# Mutational Exploration of a Nanobody Interface on a Pseudomonadota DNA Polymerase

## The target and its site

The target was a DNA-directed DNA polymerase from Pseudomonadota, or possibly one domain of it; such enzymes copy DNA. The binder was a nanobody, a single-domain antibody fragment. The structures and binding effects described here were all computed, and none was measured.

Target sequence: MRYVVLDTETTGLNVDDGHRVIEIGCVEIENRSLTGREYHQKINPVREVDKGAEEIHGMNAAQLKIYPKFEGIVEEFIEFIEGATLIIHNAEFDKGFLDAELTRAGKCELNEICNKIIDSLKLARELHPMKKASLDALCIRGRY

Starting nanobody sequence: EVQLVESGGGLVQAGGSLRLSCVASGIDLENSRMAWYRQPPGNERDWVATITPRTTNYADSVKGRFTVSRDNAKNTLYLQMNSLEPEDTATYYCWDLNEEIWGQGTLVTVSS

A model of the two together, with the target as the first chain:
Amino acid sequence: MRYVVLDTETTGLNVDDGHRVIEIGCVEIENRSLTGREYHQKINPVREVDKGAEEIHGMNAAQLKIYPKFEGIVEEFIEFIEGATLIIHNAEFDKGFLDAELTRAGKCELNEICNKIIDSLKLARELHPMKKASLDALCIRGRY
Amino acid sequence: EVQLVESGGGLVQAGGSLRLSCVASGIDLENSRMAWYRQPPGNERDWVATITPRTTNYADSVKGRFTVSRDNAKNTLYLQMNSLEPEDTATYYCWDLNEEIWGQGTLVTVSS
């Protein structure tokens, strides 16, 4: 079974406020080991980046302007994740952003492209319920 | 060092065709991730097409009229432009997504 570990950075926290994806990172896993196949792309969001987000990931609108817009790389992204089981930390966040970008580009949503999505944070909480509070404290890292 | 040199631009009548070339040196275009952009007079650069080893993707404004391809033996990226319109007038650039390098550009002028 093919797994893809996926993470994003964004212009801010709330997709409903018009925030956009600025970076996608994907790493392929097969037969319980890294295959060496990766996808990494910075994306021009065509908007400003919130200061809070910039403080976390170090990127601003001027730096991102030279990169492709999402529609310019969407086919490559879909090809990389198609049919894979995605592993995403706190998956609701990244899925919401990626679904919005896919929809803007006239594509299907994430669940129609990949096999399924595993939330690695949710899975960790199910395996270690006695440490639930400490896992909650860790989950806000890397949300931009 | 890595260089990209565009050529093939010129003056063409509306409805005509033109093929642009982007010759790469310092990198191997086989397995590369490349794009074409254009900058209309007085405007910002705009995405036209992307080609990767497995995918090709086009802006809605050029779908069905433009075709991107590569010749690995010549280390050259092509943009075939058919059914040209005056709105296609721009300086065209190739772009290497991984090296983040632009070429110098080639001017295409489409007259009505």
């Amino acid at each position: 079974m093919r797994y893809v570990v996926l993470d994003t950075e964004t212009t801010g926290l709330n997709v409903d406020d018009g925030h956009r994806v600025i970076e996608i990172g994907c790493v392929e896993i097969e037969n319980r080991s890294l295959t060496g196949r990766e996808y990494h792309q910075k994306i021009n969001p065509v908007r400003e980046v919130d200061k809070g987000a910039e403080e976390i990931h170090g990127m601003n609108a001027a730096q991102l302007k030279i990169y492709p817009k999402f529609e310019g790389i969407v086919e490559e992204f879909i090809e990389f994740i198609e049919g894979a089981t995605l592993i995403i930390h706190n998956a609701e966040f990244d899925k919401g952003f990626l679904d919005a970008e896919l929809t803007r580009a006239g594509k299907c949503e994430l669940n129609e492209i990949c096999n399924k999505i595993i939330d690695s944070l949710k899975l960790a909480r199910e395996l270690h319920p006695m440490k639930k509070a400490s896992l909650d404290a860790l989950c806000i890292r890397g949300r931009y | 060092e890595v260089q990209l040199v565009e050529s093939g631009g010129g003056l063409v009548q509306a409805g005509g065709s033109l093929r642009l070339s982007c010759v790469a040196s310092g990198i191997d275009l086989e397995n590369s991730r490349m794009a074409w952009y254009r900058q209309p007079p007085g405007n910002e650069r705009d995405w036209v097409a992307t080609i990767t080893p497995r995918t090709t993707n086009y802006a809605d404004s050029v779908k069905g009229r433009f075709t991107v391809s590569r010749d690995n033996a010549k280390n050259t990226l092509y943009l075939q432009m058919n059914s040209l319109e005056p709105e296609d007038t721009a300086t065209y650039y190739c772009w290497d997504l991984n090296e983040e390098i632009w070429g110098q550009g080639t001017l295409v002028t489409v007259s009505s």

Residues were numbered sequentially along each chain, not by an antibody scheme. The target site combined a strand (Tyr39 to Gln41), a loop (Ile66 to Lys69) and a helix bearing Glu71, Gly72, Glu75, Glu76 and Glu79. It therefore offered acidic side chains beside a more hydrophobic patch at Ile66, Tyr67 and Pro68.

In the starting model, the binder's Arg33 (CDR1) paired with target Glu76 and hydrogen-bonded to Gln41, while Arg54 (CDR2) paired with Glu79. Framework residue Glu44 formed a salt bridge with target Lys65, and Trp47 lay against Glu71 and Gly72. In CDR3, Leu97 met Pro68 and Glu100 hydrogen-bonded to Tyr67. Each step below was compared with the parent sequence, meaning the best design up to that point.

## Arg54Val

The first step replaced Arg54 in CDR2, which formed a salt bridge with target Glu79 but also sat near the like-charged Arg37. The mutation was disfavored by the calculation, and the starting design remained the parent. The model did not place the valine reliably, so its contacts could not be read. Valine has no charge with which to pair with Glu79, which probably contributed to the loss.

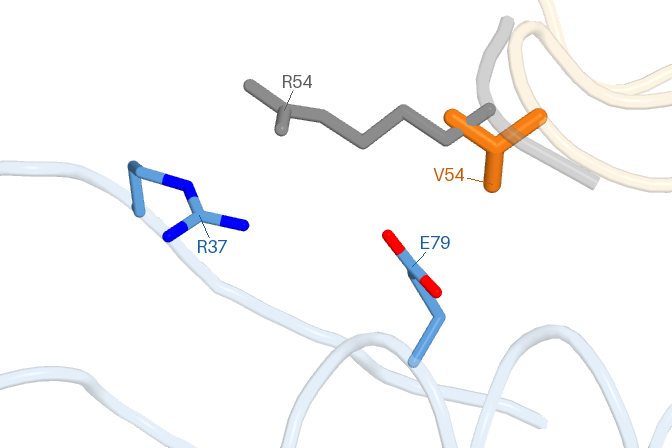
Close-up of Arg54Val, with the old side chain in gray, the new one in orange and target residues Arg37 and Glu79 in blue. These views use one predicted model apiece and draw its polar contacts as dashes; a bond that most other predictions lack is treated as absent in the text.

## Arg54Tyr/Asn57Tyr

Two CDR2 residues changed together. Arg54 held the Glu79 salt bridge, and the Asn57 side chain hydrogen-bonded to the backbone of target Glu71 and touched Glu75. The double mutant scored far below the parent sequence, which was retained. Neither tyrosine had a dependable position in the model. Loss of the positive charge at 54 may have contributed, but the two effects could not be separated.

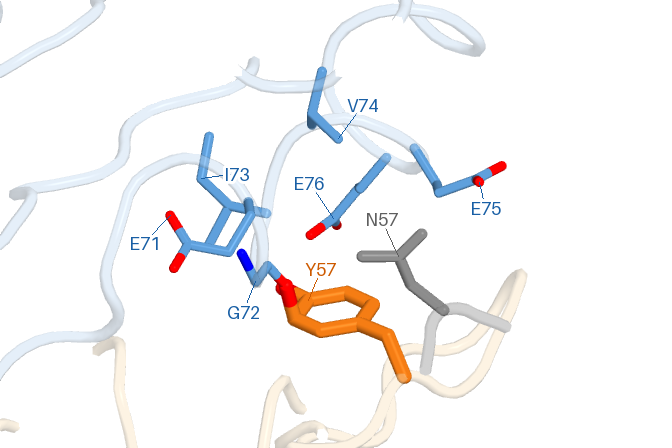
Close-up of Asn57Tyr, with target residues Glu71, Gly72, Ile73, Val74, Glu75 and Glu76.

## Thr50Tyr/Glu100Ala

This step paired a CDR2 mutation with one in CDR3. The Thr50 side chain hydrogen-bonded to the backbone of target Gly72, and Glu100 both hydrogen-bonded to and lay against Tyr67. Together the mutations were predicted to be strongly deleterious, and neither was kept. The new side chains were not confidently placed. Alanine cannot make the side-chain hydrogen bond of glutamate, and tyrosine is much bulkier than threonine; either change could have been responsible.

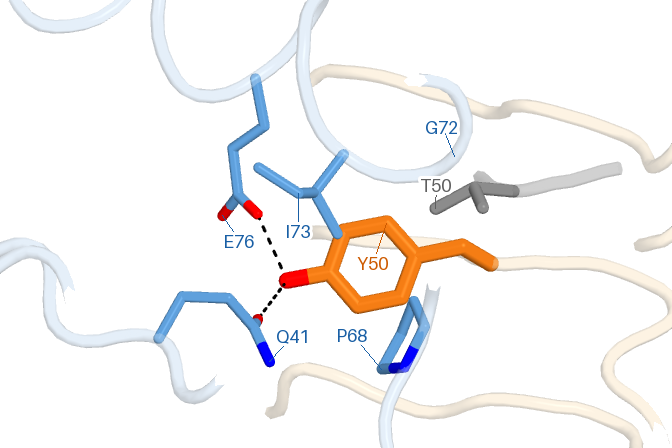
Close-up of Thr50Tyr, with target residues Gln41, Pro68, Gly72, Ile73 and Glu76.

## Thr50Val

Position 50 was then changed alone, again from the threonine that hydrogen-bonded to the backbone of Gly72. Valine was predicted to boost binding, and it was carried forward in the parent sequence. It gave up that hydrogen bond and lay against target Pro68 instead. Elsewhere, binder Tyr37 gained a hydrogen bond to the backbone of Tyr67, and Trp47 reached Lys69. The likely reason is that a nonpolar side chain of similar size suited the neighboring proline.

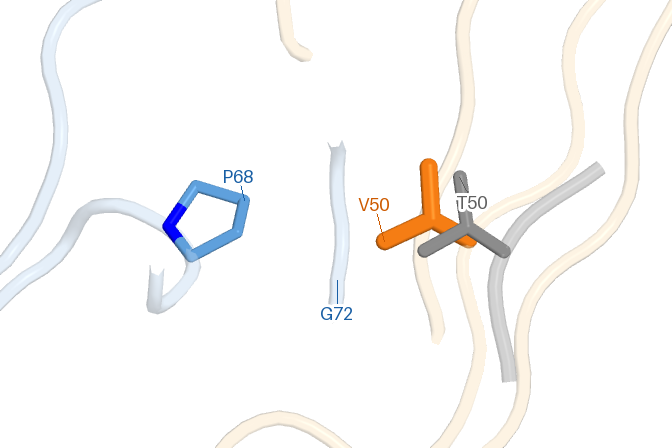
Close-up of Thr50Val, with target residues Pro68 and Gly72.

## Arg54Phe

With Val50 in place, Arg54 still formed its salt bridge with target Glu79 close to Arg37. Phenylalanine at this position scored below the parent sequence and was not adopted. The ring still touched Glu79, while binder Trp102 lost its contact with Ile66. An aromatic ring cannot replace a salt bridge to an acid, which probably explains at least part of the decline.

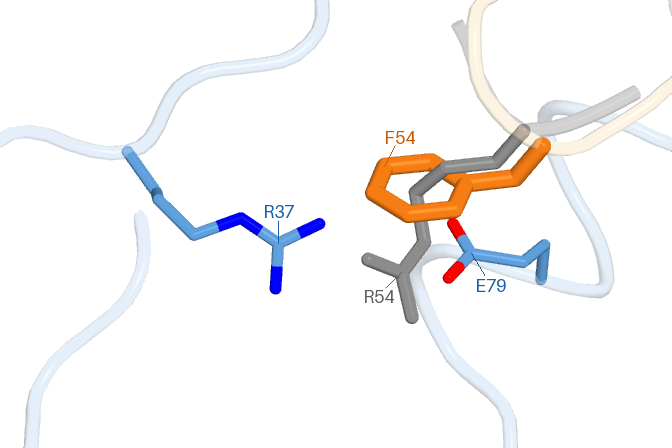
Close-up of Arg54Phe, with target residues Arg37 and Glu79.

## Arg54Lys/Tyr58Leu

Here one basic residue replaced another at position 54, while nearby Tyr58, which had no steady contact with the target, became leucine. The pair was favored by the calculation, and both mutations entered the parent sequence. Lys54 kept the salt bridge with Glu79 and the proximity to Arg37, and Leu58 remained without steady target contact. Retained charge is consistent with Lys54 being tolerated, but the contacts did not explain the gain or show which mutation produced it.

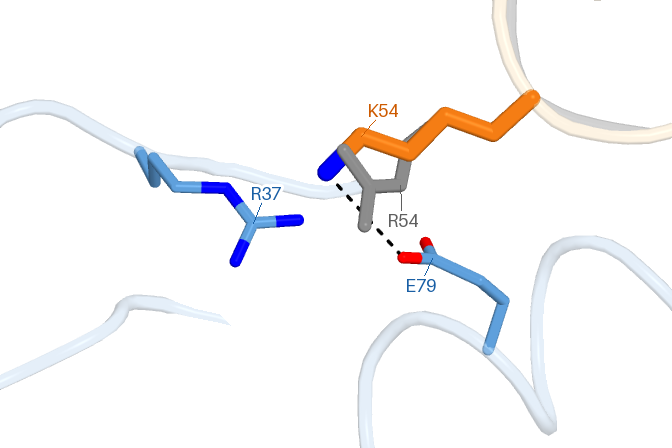
Close-up of Arg54Lys, with target residues Arg37 and Glu79.

## Val50Met

In the updated parent, Val50 lay against target Gly72. Its replacement by methionine was predicted to diminish binding severely, so valine stayed. Met50 actually touched more of the target, namely Pro68, Gly72 and Ile73, while Trp47 lost Lys69. The contacts alone did not account for so large a drop; the longer side chain may simply have fitted poorly.

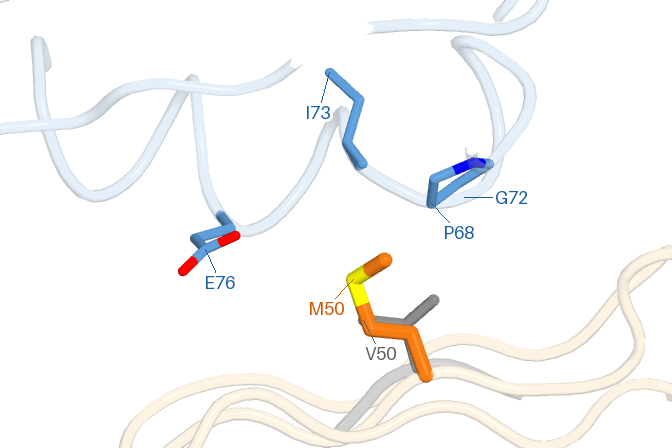
Close-up of Val50Met, with target residues Pro68, Gly72, Ile73 and Glu76.

## Arg33Leu/Leu97Phe

Arg33 in CDR1 formed a salt bridge with target Glu76 and a hydrogen bond to Gln41. Leu97 in CDR3 made only slight contact with Gln41 and Pro68. Changing both was strongly disfavored by the calculation, and the parent sequence stood. No trustworthy placement emerged for either new residue. Leucine cannot supply the charge of arginine opposite Glu76, a plausible cause, although the contribution of Phe97 remained unknown.

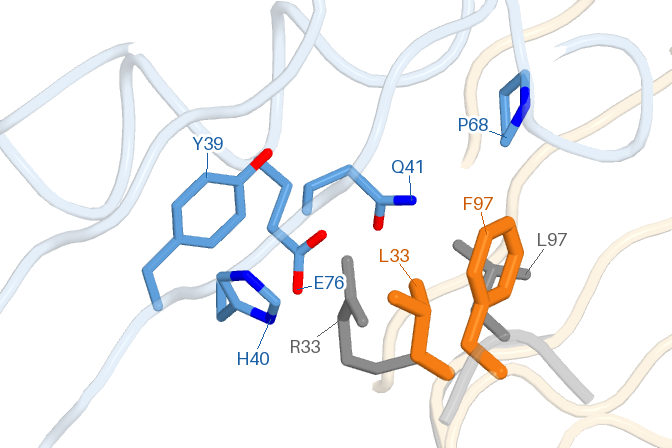
Close-up of Arg33Leu and Leu97Phe laid onto the earlier design's pose, with target residues Tyr39, His40, Gln41, Pro68 and Glu76.

## Asn57Ser

Asn57 was next changed on its own. Its side chain hydrogen-bonded to the backbone of target Glu71 and touched Gly72 and Glu75. Serine scored above the parent sequence and was carried forward. Only the Gly72 contact remained, so the gain came despite fewer listed interactions. The smaller polar side chain may have fitted better beside the glycine, but the contacts did not establish this.

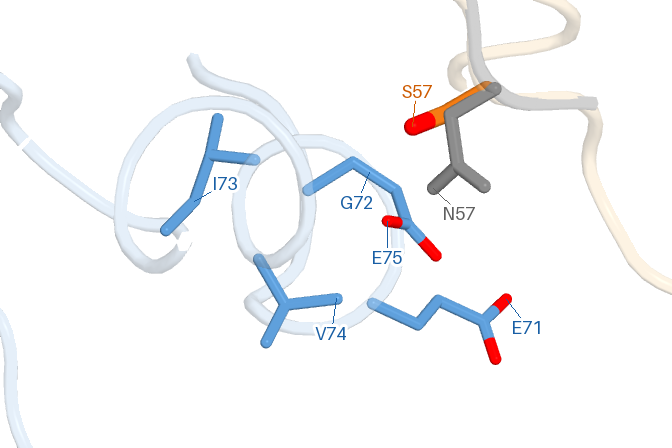
Close-up of Asn57Ser, with target residues Glu71, Gly72, Ile73, Val74 and Glu75.

## Glu100Tyr

Glu100 in CDR3 hydrogen-bonded to target Tyr67 and lay against it. Tyrosine in its place was predicted to be highly deleterious, and glutamate was retained. Tyr100 had no steady contact with the target, although Leu97 now met Pro68. Loss of the interaction with Tyr67 is the likeliest reason, since the new contact evidently did not compensate.

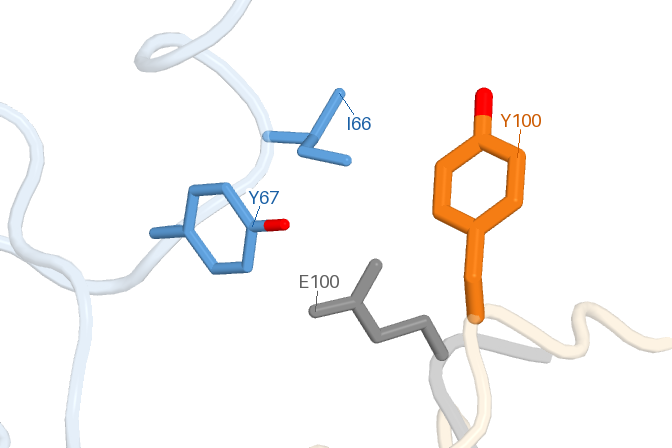
Close-up of Glu100Tyr, with target residues Ile66 and Tyr67.

## Ser32Ala

Ser32 in CDR1 had no steady contact with the target. Its mutation to alanine was predicted to be essentially neutral, and the parent sequence kept serine. Ala32 made no steady contact either, which fits a position that contributes little directly to the interface.

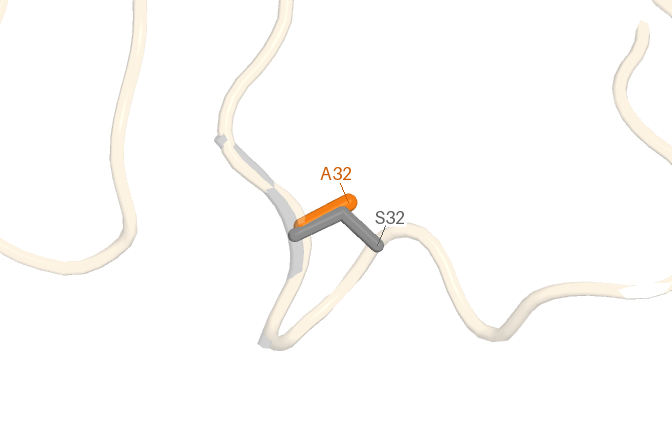
Close-up of Ser32Ala, with no target residue close enough to be drawn.

## Lys54Trp/Thr55Met

Two adjacent CDR2 residues changed. Lys54 formed the salt bridge with target Glu79, and Thr55 lay against Glu75, Glu76 and Glu79. The combination scored far below the parent sequence and was dropped. Trp54 still touched Glu79, and Met55 kept Glu75 and Glu76. New contacts arose from Arg33, Trp95 and Leu97, but Val50 and Ser57 both lost Gly72. Removing the positive charge facing Glu79 probably hurt, though the share due to Met55 was unresolved.

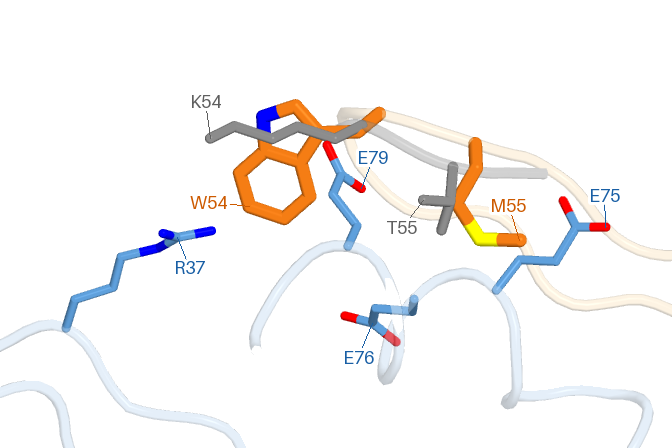
Close-up of Lys54Trp and Thr55Met, with target residues Arg37, Glu75, Glu76 and Glu79.

## Arg33Leu/Ser57Asn

This step removed Arg33, with its Glu76 salt bridge and Gln41 hydrogen bond, and returned position 57 from serine, which touched Gly72, to asparagine. The pair was predicted to diminish binding greatly, and the parent sequence was unchanged. Neither new residue was modelled with confidence. Loss of the arginine's charge again offered a reasonable explanation, but the mutations were not separated.

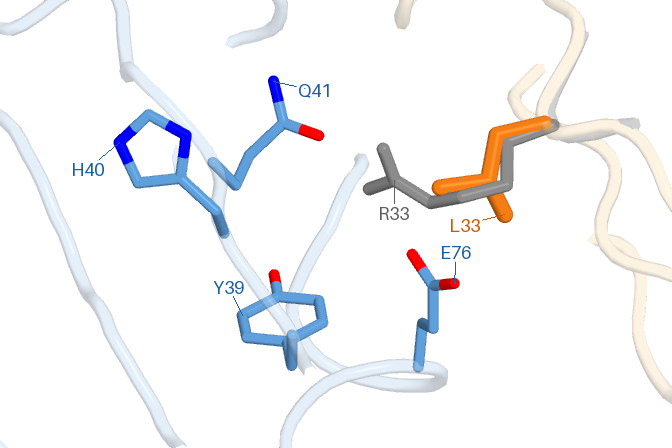
Close-up of Arg33Leu laid onto the earlier design's pose, with target residues Tyr39, His40, Gln41 and Glu76.

## Ser32Ala/Leu97Met

Ser32Ala returned, now joined by a change at Leu97, which brushed target Gln41 and Pro68. The pair was predicted to be beneficial, and both mutations were carried forward. Met97 made similarly light contact with Gln41 and Pro68 and also reached Ile73. Trp95 gained Tyr67, while Tyr37 lost its hydrogen bond to that residue's backbone. Because Ser32Ala alone had been neutral in the same parent, the gain probably depended on Met97, whose longer nonpolar side chain could reach Ile73.

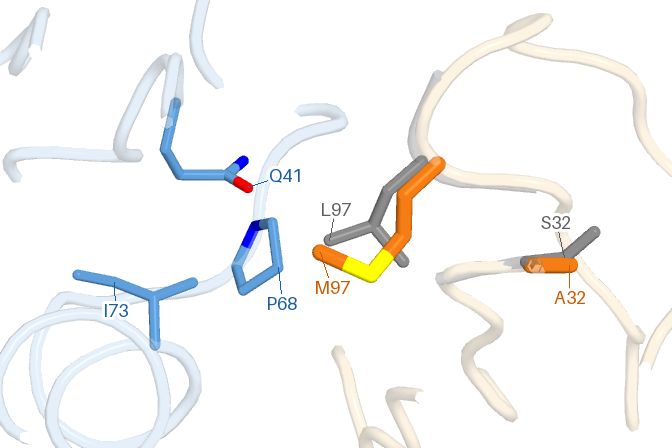
Close-up of Leu97Met and Ser32Ala, with target residues Gln41, Pro68 and Ile73.

## Trp95Arg

Trp95 in CDR3 lay against target Ile66 and Tyr67. Arginine at this position was heavily disfavored by the calculation, and tryptophan was kept. Arg95 still touched Tyr67 but lost Ile66, while Met97 gained Pro68. A charged side chain is probably less suited than a large aromatic one to this hydrophobic patch.

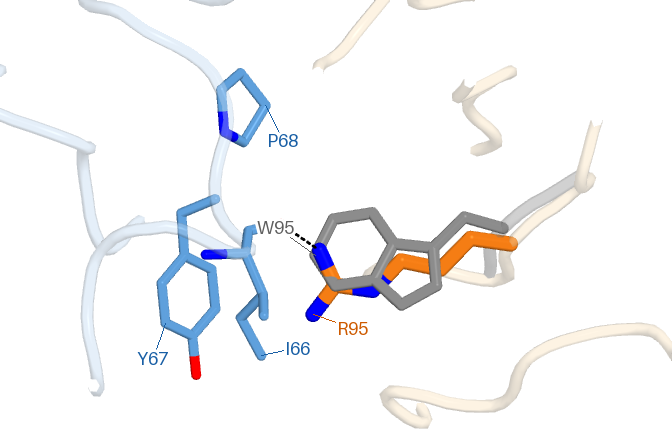
Close-up of Trp95Arg, with target residues Ile66, Tyr67 and Pro68.

## The resulting design

The best design was therefore the parent from the Ser32Ala/Leu97Met step. It differed from the start by Ser32Ala, Thr50Val, Arg54Lys, Asn57Ser, Tyr58Leu and Leu97Met, and was predicted to bind far better.

Final nanobody sequence: EVQLVESGGGLVQAGGSLRLSCVASGIDLENARMAWYRQPPGNERDWVAVITPKTTSLADSVKGRFTVSRDNAKNTLYLQMNSLEPEDTATYYCWDMNEEIWGQGTLVTVSS

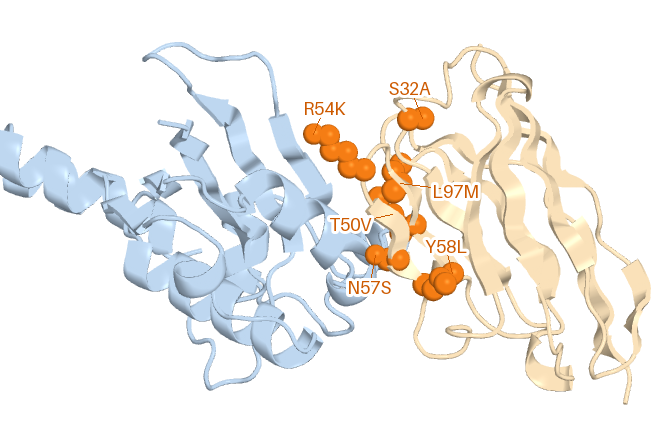
The whole final complex, with the target in pale blue, the binder in pale orange and the side chains that differ from the start as orange spheres.

## What this target wants from a binder

The predictions favored positive charge facing the acidic helix. At position 54, arginine or lysine paired with Glu79; valine and phenylalanine each scored worse alone, and tyrosine and tryptophan fared badly in pairs. Arg33, opposite Glu76 and Gln41, also appeared important, although leucine was tested there only alongside other mutations.

Near Gly72 and Pro68, compact side chains were preferred. Valine was favored over threonine at position 50, whereas methionine was strongly disfavored. Serine improved on asparagine at position 57, even with fewer contacts.

Around the loop, the predictions favored Trp95 against Ile66 and Tyr67, and Glu100 for its hydrogen bond to Tyr67. Replacing Trp95 with arginine or Glu100 with tyrosine was best avoided. Methionine at 97 looked helpful, while phenylalanine there was never isolated. Framework residues Glu44, Asp46 and Trp47 also contacted the target in the final model, the two acids pairing with Lys65 and Lys69, but they were never varied, so their importance remained an inference.